# Interface mutations in a minibinder against an archaeal ribosome biogenesis protein

The target is a ribosome biogenesis protein from a Thermoplasmatota archaeon.

Target sequence: MLTLVLADCEVEVEAENIDSVRSKPEVVHFPLLLSQDSGLAEERELRTILHTRDGKIFQFESDAYIPDSLEKFKKLLIEATKGNTTPEGVRVFEKGLIETLDEQFGKKIVMTPKGGKEDPTDIFSRAEDYVVVIGGFRKGDFESPVYEWAEKQVSISDRLMKPWSVTAEILVGYRYCSFE

Starting binder sequence: DEDEDEDEEEEEEELEELYEEFAEEVKEILAELEKEGKPELYREIRALFMRAAKKYGVEEYFEDD

Structure prediction before any mutation:
């Protein structure tokens, strides 16, 4: 099973702030569309977690529906944080990122340009569980202590990659091991 | 109103650049899968990306040979 975590995301989920210059919900929407429509999700081998900079945890199970449009996705985030009925397969918590990560099963990996270089197809072993942390931001570094949490720091490129590109590579790399 | 119109144009341009950049990354991933000799995985991943592109109305960025 793969638990994919987008940490320290550039998203503010209050209605008055979600469209501010500091909030880029597309940064997490694209990765979620890929993850939730993947063969991993279809086989119930995937959980995706978002950690927003304003302190929210969104947990998406494999069967969670992700709206096709960014505007509907923003509405999903806003409504979920208001404490209203959450969509099926989506849960929202106000707990720390590290506490959330420690509750997940798997080998602890953080994706970072500072890590040991590996081909995405070599990161994962067949029939193993992984918790993979990716920065949900386009620039800067993690604000949360994920480097102390991780068992391994992995780099897949010499260049700085965007969250959606790293997400795509991880989904492909994990799926590669499952494909025979 | 004028400020709102300018902000909307800048957001649309950022989204277009995002889609173009993402499509380029996807082509690199698919090329790597082809080089690794994984045709079933290649087809599955390509179909996934094309479904996502269709949802955004941006298939044209992915159809480049």
């Amino acid at each position: 099973m793969l638990t994919l975590v987008l940490a320290d995301c550039e998203v503010e989920v209050e209605a008055e702030n979600i469209d501010s210059v500091r909030s880029k919900p597309e940064v997490v929407h694209f990765p979620l569309l890929l993850s939730q429509d993947s063969g991993l999700a279809e086989e119930r081998e995937l959980r995706t977690i978002l950690h927003t900079r304003d302190g929210k945890i969104f947990q998406f199970e494999s069967d969670a529906y992700i709206p096709d449009s960014l505007e509907k996705f923003k509405k999903l985030l806003i409504e979920a944080t208001k404490g209203n009925t959450t969509p099926e397969g989506v849960r929202v918590f106000e707990k720390g990122l590290i506490e959330t990560l420690d509750e997940q099963f798997g080998k602890k990996i953080v994706m970072t340009p500072k890590g040991g270089k590996e081909d995405p197809t070599d990161i994962f072993s067949r029939a193993e569980d992984y918790v993979v942390v990716i920065g949900g931001f386009r620039k800067g570094d993690f604000e949360s202590p994920v480097y102390e949490w991780a068992e391994k720091q992995v780099s897949i490129s010499d260049r700085l990659m965007k969250p959606w590109s790293v997400t795509a590579e991880i989904l492909v790399g994990y799926r590669y091991c499952s494909f025979e | 109103d004028e400020d709102e119109d300018e902000d909307e144009e800048e957001e649309e341009e950022e989204l277009e650049e995002l889609y173009e950049e993402f499509a380029e990354e996807v082509k690199e991933i698919l090329a790597e899968l082809e080089k690794e000799g994984k045709p079933e995985l290649y087809r599955e991943i390509r179909a996934l990306f094309m479904r996502a592109a269709k949802k955004y109305g941006v298939e044209e960025y992915f159809e480049d040979d």

All structures and binding effects here are model predictions, and experiments might show otherwise.

## L18M, E28A, L48Y and R51K

Together, L18M, E28A, L48Y and R51K are predicted to leave binding about the same, so the starting design remains the incumbent, the best design so far. In binder helix 1, Met18 keeps only Trp164 of leucine's target partners Glu26, Phe30 and Trp164, while Ala28 gives up a salt bridge to target Arg159. In helix 2, the larger Tyr48 adds packing on target Leu34, and Lys51 retains the salt bridge to target Asp37 but not the hydrogen bond to its backbone. Gains and losses may cancel.

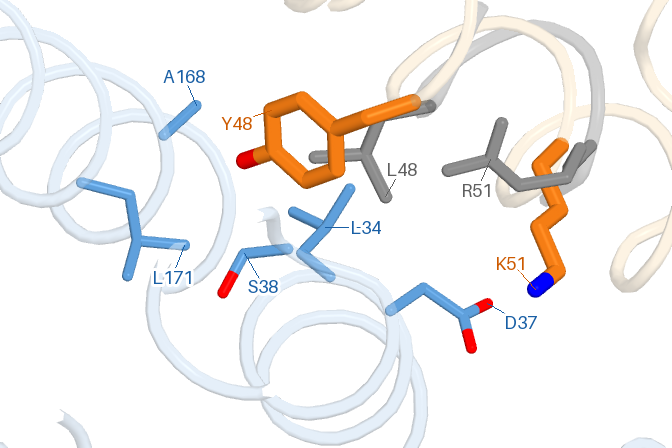
L48Y and R51K near target Leu34, Asp37 and Ser38, with old side chains gray, new ones orange and target residues blue. Throughout, dashed lines are the polar contacts of just the one model drawn; some don't hold up in repeat predictions, and the text doesn't count them.

## E21Y, E25V, A52Q and K55F

The mutant carrying E21Y, E25V, A52Q and K55F is predicted to impair binding. It has no reliable pose, so only the old contacts offer clues. Binder Glu21 pairs with target Lys162, and binder Lys55 with target Asp37 and Asp68. Uncharged aromatic rings cannot replace these salt bridges, although the other two mutations may also contribute.

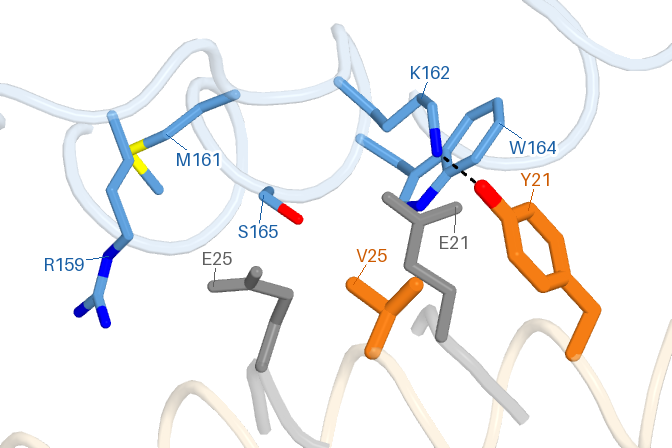
E25V and E21Y with target Arg159, Lys162, Trp164 and Ser165.

## L18K, E25A, I29M and Y56H

Combining L18K, E25A, I29M and Y56H is expected to impair binding, and the model cannot place this mutant with confidence. Lys18 brings a charge where leucine meets target Phe30 and Trp164, and His56 is smaller and more polar than the tyrosine lying against target His29, Phe30 and Leu33. Either could weaken hydrophobic packing.

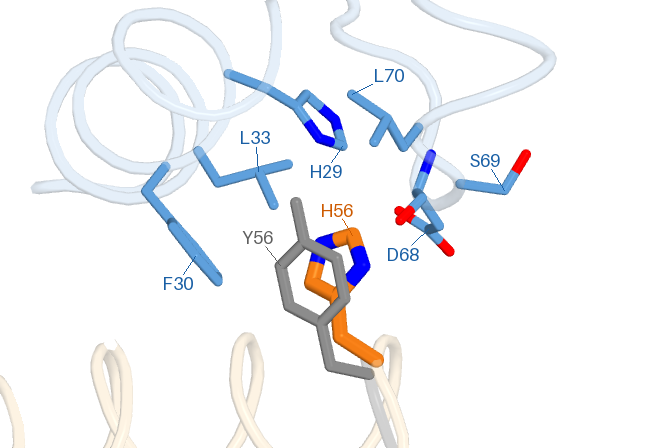
Y56H, laid onto the earlier design's pose, beside target His29, Phe30 and Leu33.

## E14P, L15I, E40L and R51D

With E14P, L15I, E40L and R51D, the prediction is impaired binding, and no clear pose emerges. Proline may distort binder helix 1, and it cannot form the salt bridge that Glu14 makes with target Lys24. Asp51 reverses the charge facing target Asp37, probably turning attraction into repulsion.

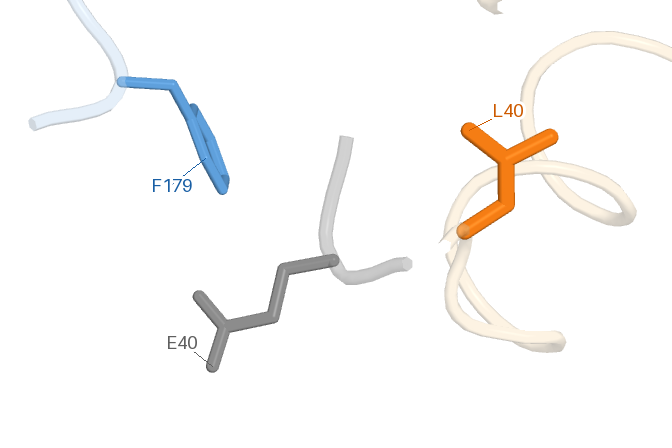
E40L, laid onto the earlier design's pose, near target Phe179.

## L41A

L41A alone is predicted to impair binding and leaves the pose uncertain. In the incumbent, this helix 2 leucine rests against target Arg175, Tyr176 and Phe179. A methyl group is probably too short to cover that largely aromatic surface.

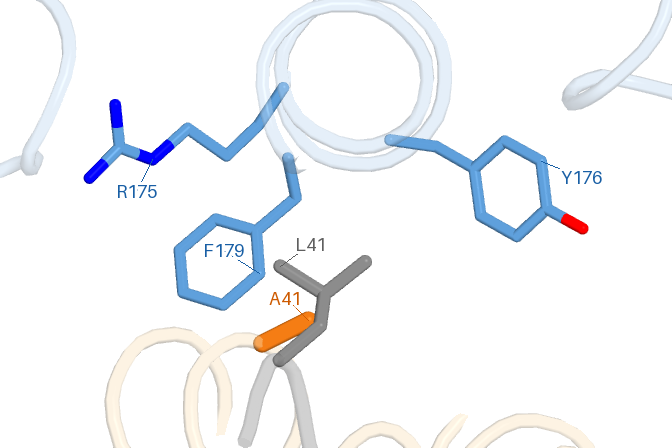
L41A, laid onto the earlier design's pose, with target Arg175, Tyr176 and Phe179.

## E28P, L41F, L48R and Y56R

The set E28P, L41F, L48R and Y56R is predicted to impair binding. No dependable pose is available to distinguish the causes. Pro28 interrupts the middle of binder helix 1 and removes the partner of target Arg159, while Arg56 brings charge to hydrophobic target Phe30 and Leu33.

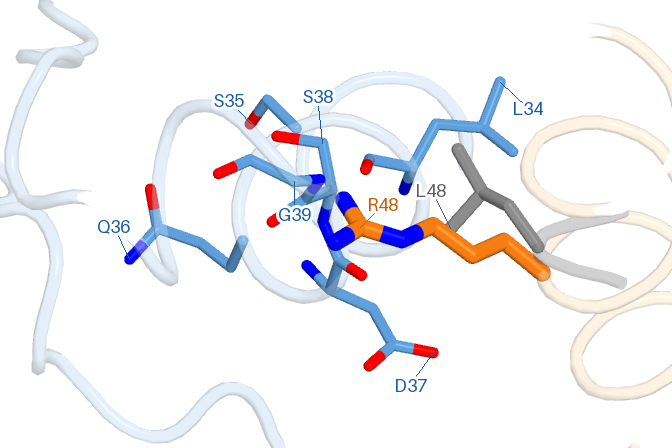
L48R, laid onto the earlier design's pose, near target Leu34, Asp37 and Ser38.

## Y19Q, L41M, E44L and F49S

Y19Q, L41M, E44L and F49S together impair predicted binding, and the complex is not confidently modelled. The binder loses two aromatic rings, Tyr19 against target Phe30 and Phe49 against target Leu34 and Ala168, and the polar replacements plausibly suit these surfaces poorly. Leu44 also cannot pair with target Arg175 as glutamate does.

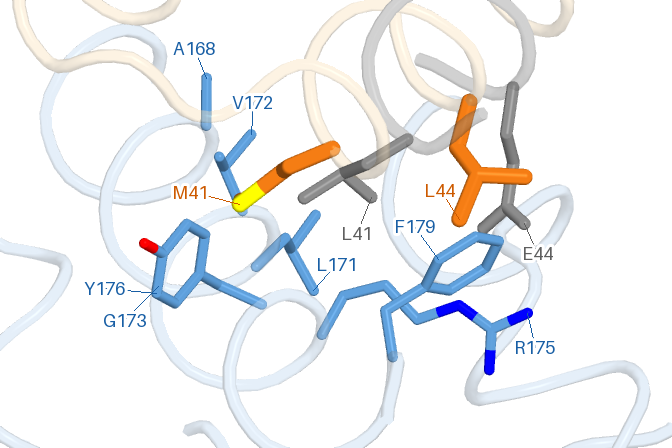
L41M and E44L, laid onto the earlier design's pose, with target Val172, Arg175, Tyr176 and Phe179.

## E25N, K35R, K38R and A47S

Little change in binding is predicted for E25N, K35R, K38R and A47S, and the incumbent stands. Binder Asn25 hydrogen-bonds to target Ser165, which glutamate merely packs against. Arg38, in a binder loop, trades packing on target Tyr176 for a salt bridge to target Asp119 and a hydrogen bond to target Thr121. Binder positions 35 and 47 make no lasting contact. Extra polar bonds need not pay, perhaps because they replace bonds to water.

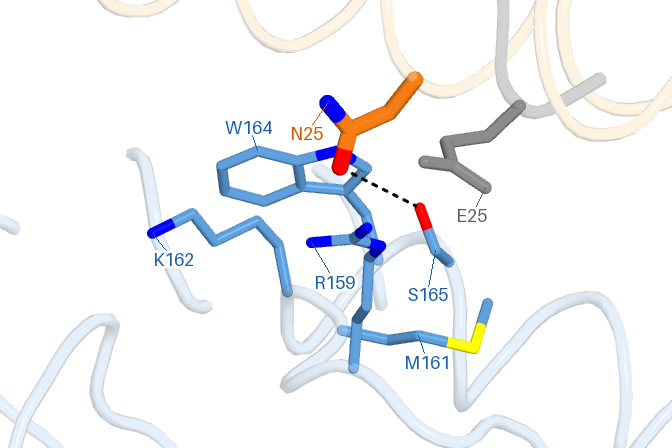
E25N near target Arg159, Trp164 and Ser165.

## E25D, E36Q, I45V and Y56L

The mutant with E25D, E36Q, I45V and Y56L is predicted to improve binding and becomes the incumbent. The shorter binder Asp25 keeps its packing on target Ser165, adds a hydrogen bond to it, and forms a salt bridge with target Arg159. Gln36 removes a negative charge close to target Asp119, and Val45 preserves contact with target Val172. Leu56 loses tyrosine's hydrogen bond to target His29 but still covers Phe30 and Leu33. Better charge matching may explain the gain, though no single mutation can be credited.

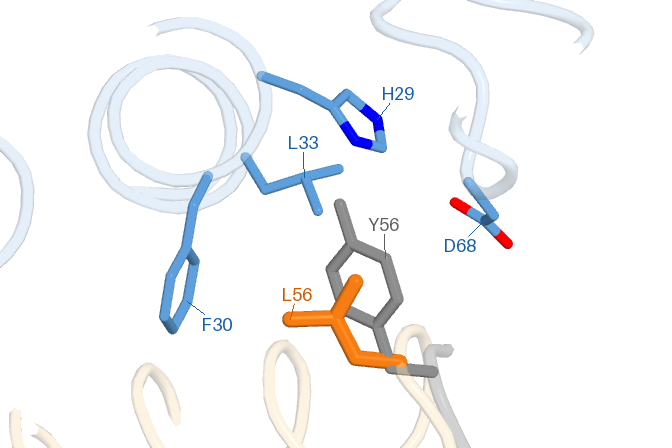
Y56L beside target His29, Phe30 and Leu33.

## D25W

D25W is predicted to impair binding severely, and no trustworthy pose remains. Tryptophan cannot reproduce the aspartate's salt bridge to target Arg159, and its bulk probably crowds target Ser165. The site seems to suit a compact polar group.

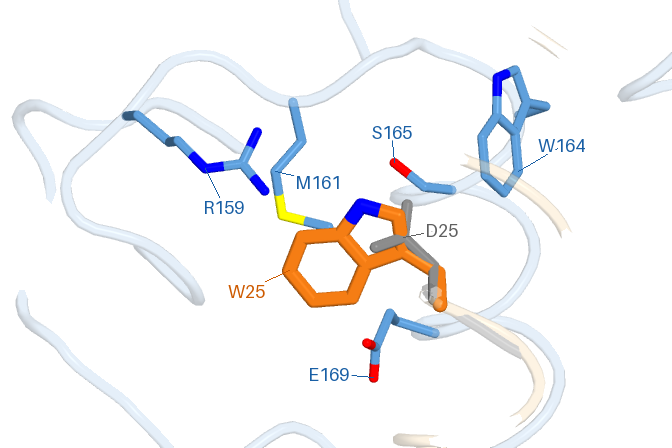
D25W among target Arg159, Trp164, Ser165 and Glu169.

## F22L, Q36R, E44D and R51K

Impaired binding is predicted for F22L, Q36R, E44D and R51K. Binder Leu22 keeps target Phe30 and Trp164 but no longer reaches Leu34 or Ser165, and binder Lys51 loses both the salt bridge and the backbone hydrogen bond to target Asp37. Asp44 still pairs with target Arg175, while Arg36 gains bonds to target Asp119 and Thr121. The weakened hold on Asp37 is one possible cause.

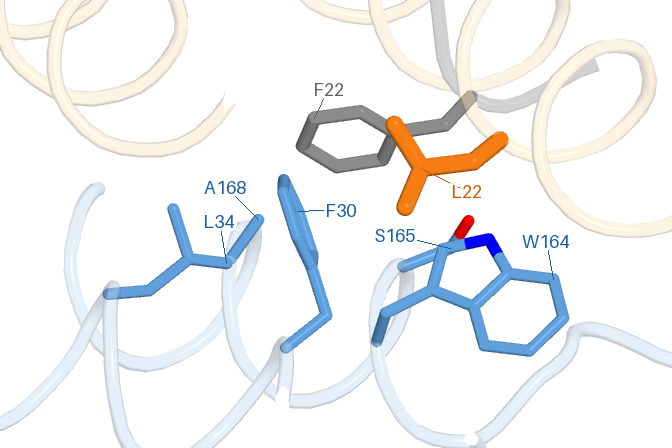
F22L with target Phe30, Leu34, Trp164 and Ser165.

## R51Y

On its own, R51Y is predicted to impair binding greatly, leaving the binder without a well-defined pose. Arginine engages both the carboxylate and the backbone of target Asp37, which a neutral, rigid tyrosine is unlikely to match. Lysine preserves the charge, yet keeps the salt bridge in only one of its two mutants, suggesting that arginine's geometry matters too.

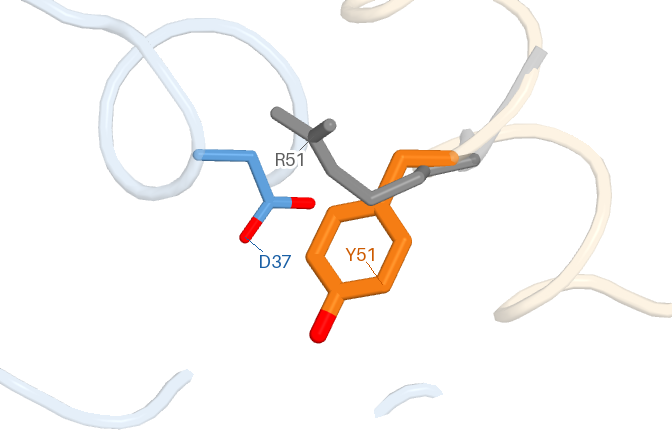
R51Y beside target Asp37.

## F22I

F22I is predicted to improve binding greatly, and this mutant takes over as incumbent. Ile22, in binder helix 1, retains target Phe30 and Trp164 while giving up Leu34 and Ser165. The pose shifts: binder Leu15 reaches target Leu70 and binder Leu18 reaches target Arg138, whereas binder Asp25 leaves target Ser165 and binder Glu14 loses a salt bridge to Arg138.

A smaller, branched side chain may let the helix settle more favorably. However, Leu22 touches the same target residues in a mutant that fares worse, so these contacts alone do not explain the gain. Isoleucine's shape, or the mutations accompanying leucine, could account for the difference.

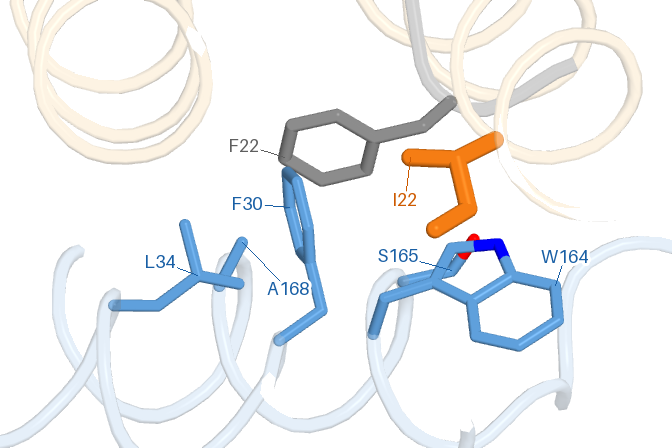
F22I with target Phe30, Leu34, Trp164 and Ser165.

## E14Y

Predicted binding is essentially unchanged by E14Y, which is not carried forward. Binder Glu14 pairs with target Lys24 but lies near the like-charged target Glu26. Tyrosine forfeits that salt bridge, packs on Glu26, and hydrogen-bonds to it and to target Arg138, in what appears to be an even exchange.

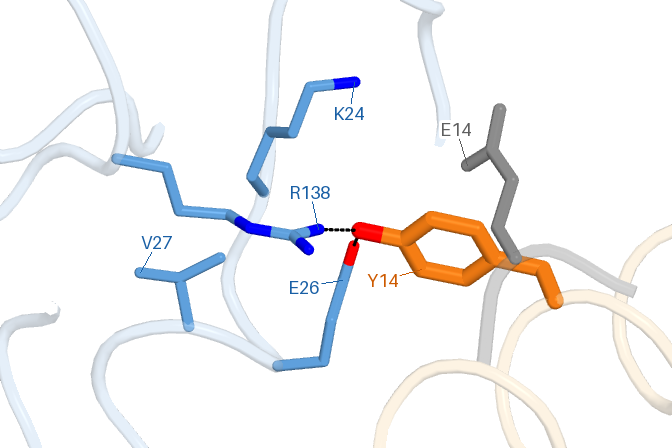
E14Y near target Lys24, Glu26 and Arg138.

## D65V

D65V is predicted to improve binding and joins the incumbent. Neither aspartate nor valine at the binder's C-terminus makes steady contact with the target. Elsewhere, binder Leu41 and Leu48 lose packing on target Val172 and Ala168, respectively. The contacts therefore do not explain the result, although removing a charge from this very acidic binder might help indirectly.

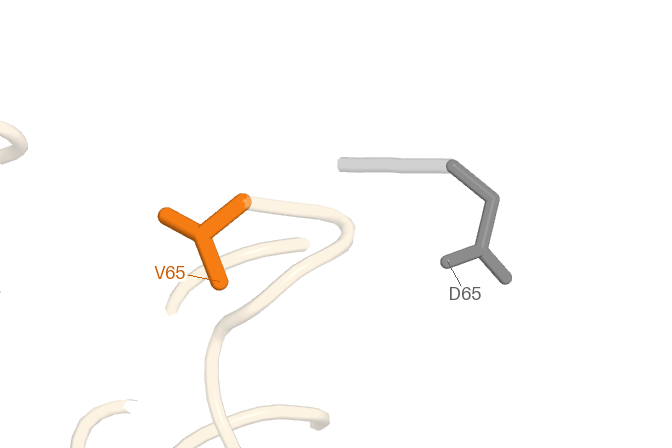
D65V, with the old binder laid onto the new pose and no target residue close enough to draw.

## K35R

K35R has no appreciable predicted effect on binding, so the incumbent keeps lysine. This conservative exchange in binder helix 1 preserves the charge, and neither side chain engages the target consistently.

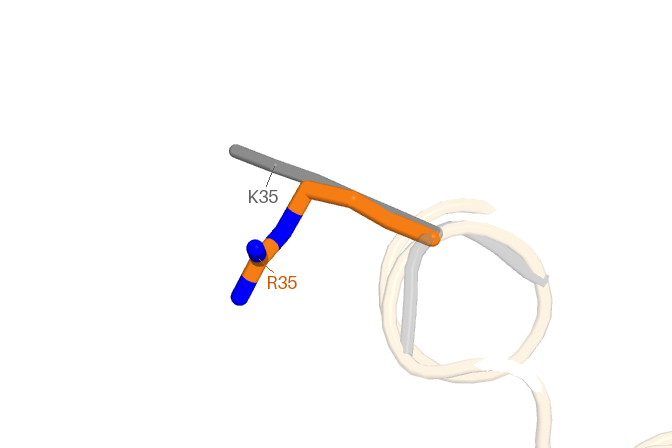
K35R, with no target residue near enough to be shown.

## F49W

F49W is predicted to impair binding and is discarded. Phenylalanine in binder helix 2 fits against target Phe30, Leu34, Trp164 and Ala168. Tryptophan loses Leu34, while binder Tyr19 parts from target Phe30 and binder Glu44 from target Tyr176. The larger ring probably disturbs a site that is already well filled.

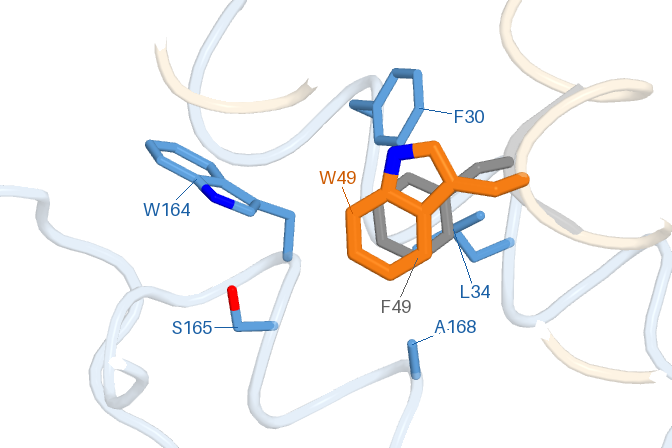
F49W among target Phe30, Leu34, Trp164 and Ala168.

## The resulting design

The best design overall carries F22I, E25D, E36Q, I45V, Y56L and D65V. It is predicted to bind far better than the start, with a confidently modelled interface.

Final binder sequence: DEDEDEDEEEEEEELEELYEEIAEDVKEILAELEKQGKPELYREVRALFMRAAKKLGVEEYFEDV

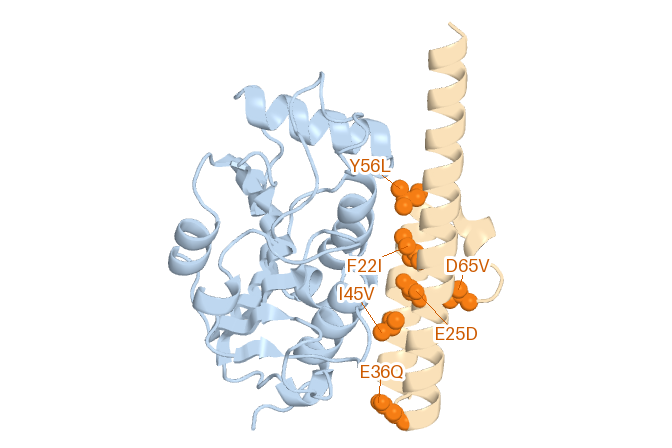
The whole final complex, with the target pale blue, the binder pale orange and side chains that differ from the start as orange spheres.

## What the target wants from a binder

The predictions favor closely fitted hydrophobic side chains over target Phe30, Leu33, Leu34 and Trp164. On the binder, isoleucine outperforms phenylalanine at 22, and phenylalanine outperforms tryptophan at 49, with Leu18, Tyr19 and Leu56 packing alongside. A second patch, around target Val172 and Tyr176, accommodates binder Val45 and Leu41, the latter preferred to alanine.

Around these patches, the models favor arginine at binder position 51 for target Asp37, and a compact polar residue at 25, where the final aspartate hydrogen-bonds to target Trp164. Binder Glu21, Glu28 and Glu44 complement target Lys162, Arg159 and Arg175, respectively, while binder Lys38 and Lys55 pair with target Asp119 and Asp37. Valine at the binder's C-terminus is also favored, for reasons that remain unclear.

The clearest changes to avoid, by these predictions, are tryptophan at binder positions 25 and 49, tyrosine at 51 and alanine at 41. Helical prolines and charges on the hydrophobic face also look unfavorable, though they appear only in combined mutants.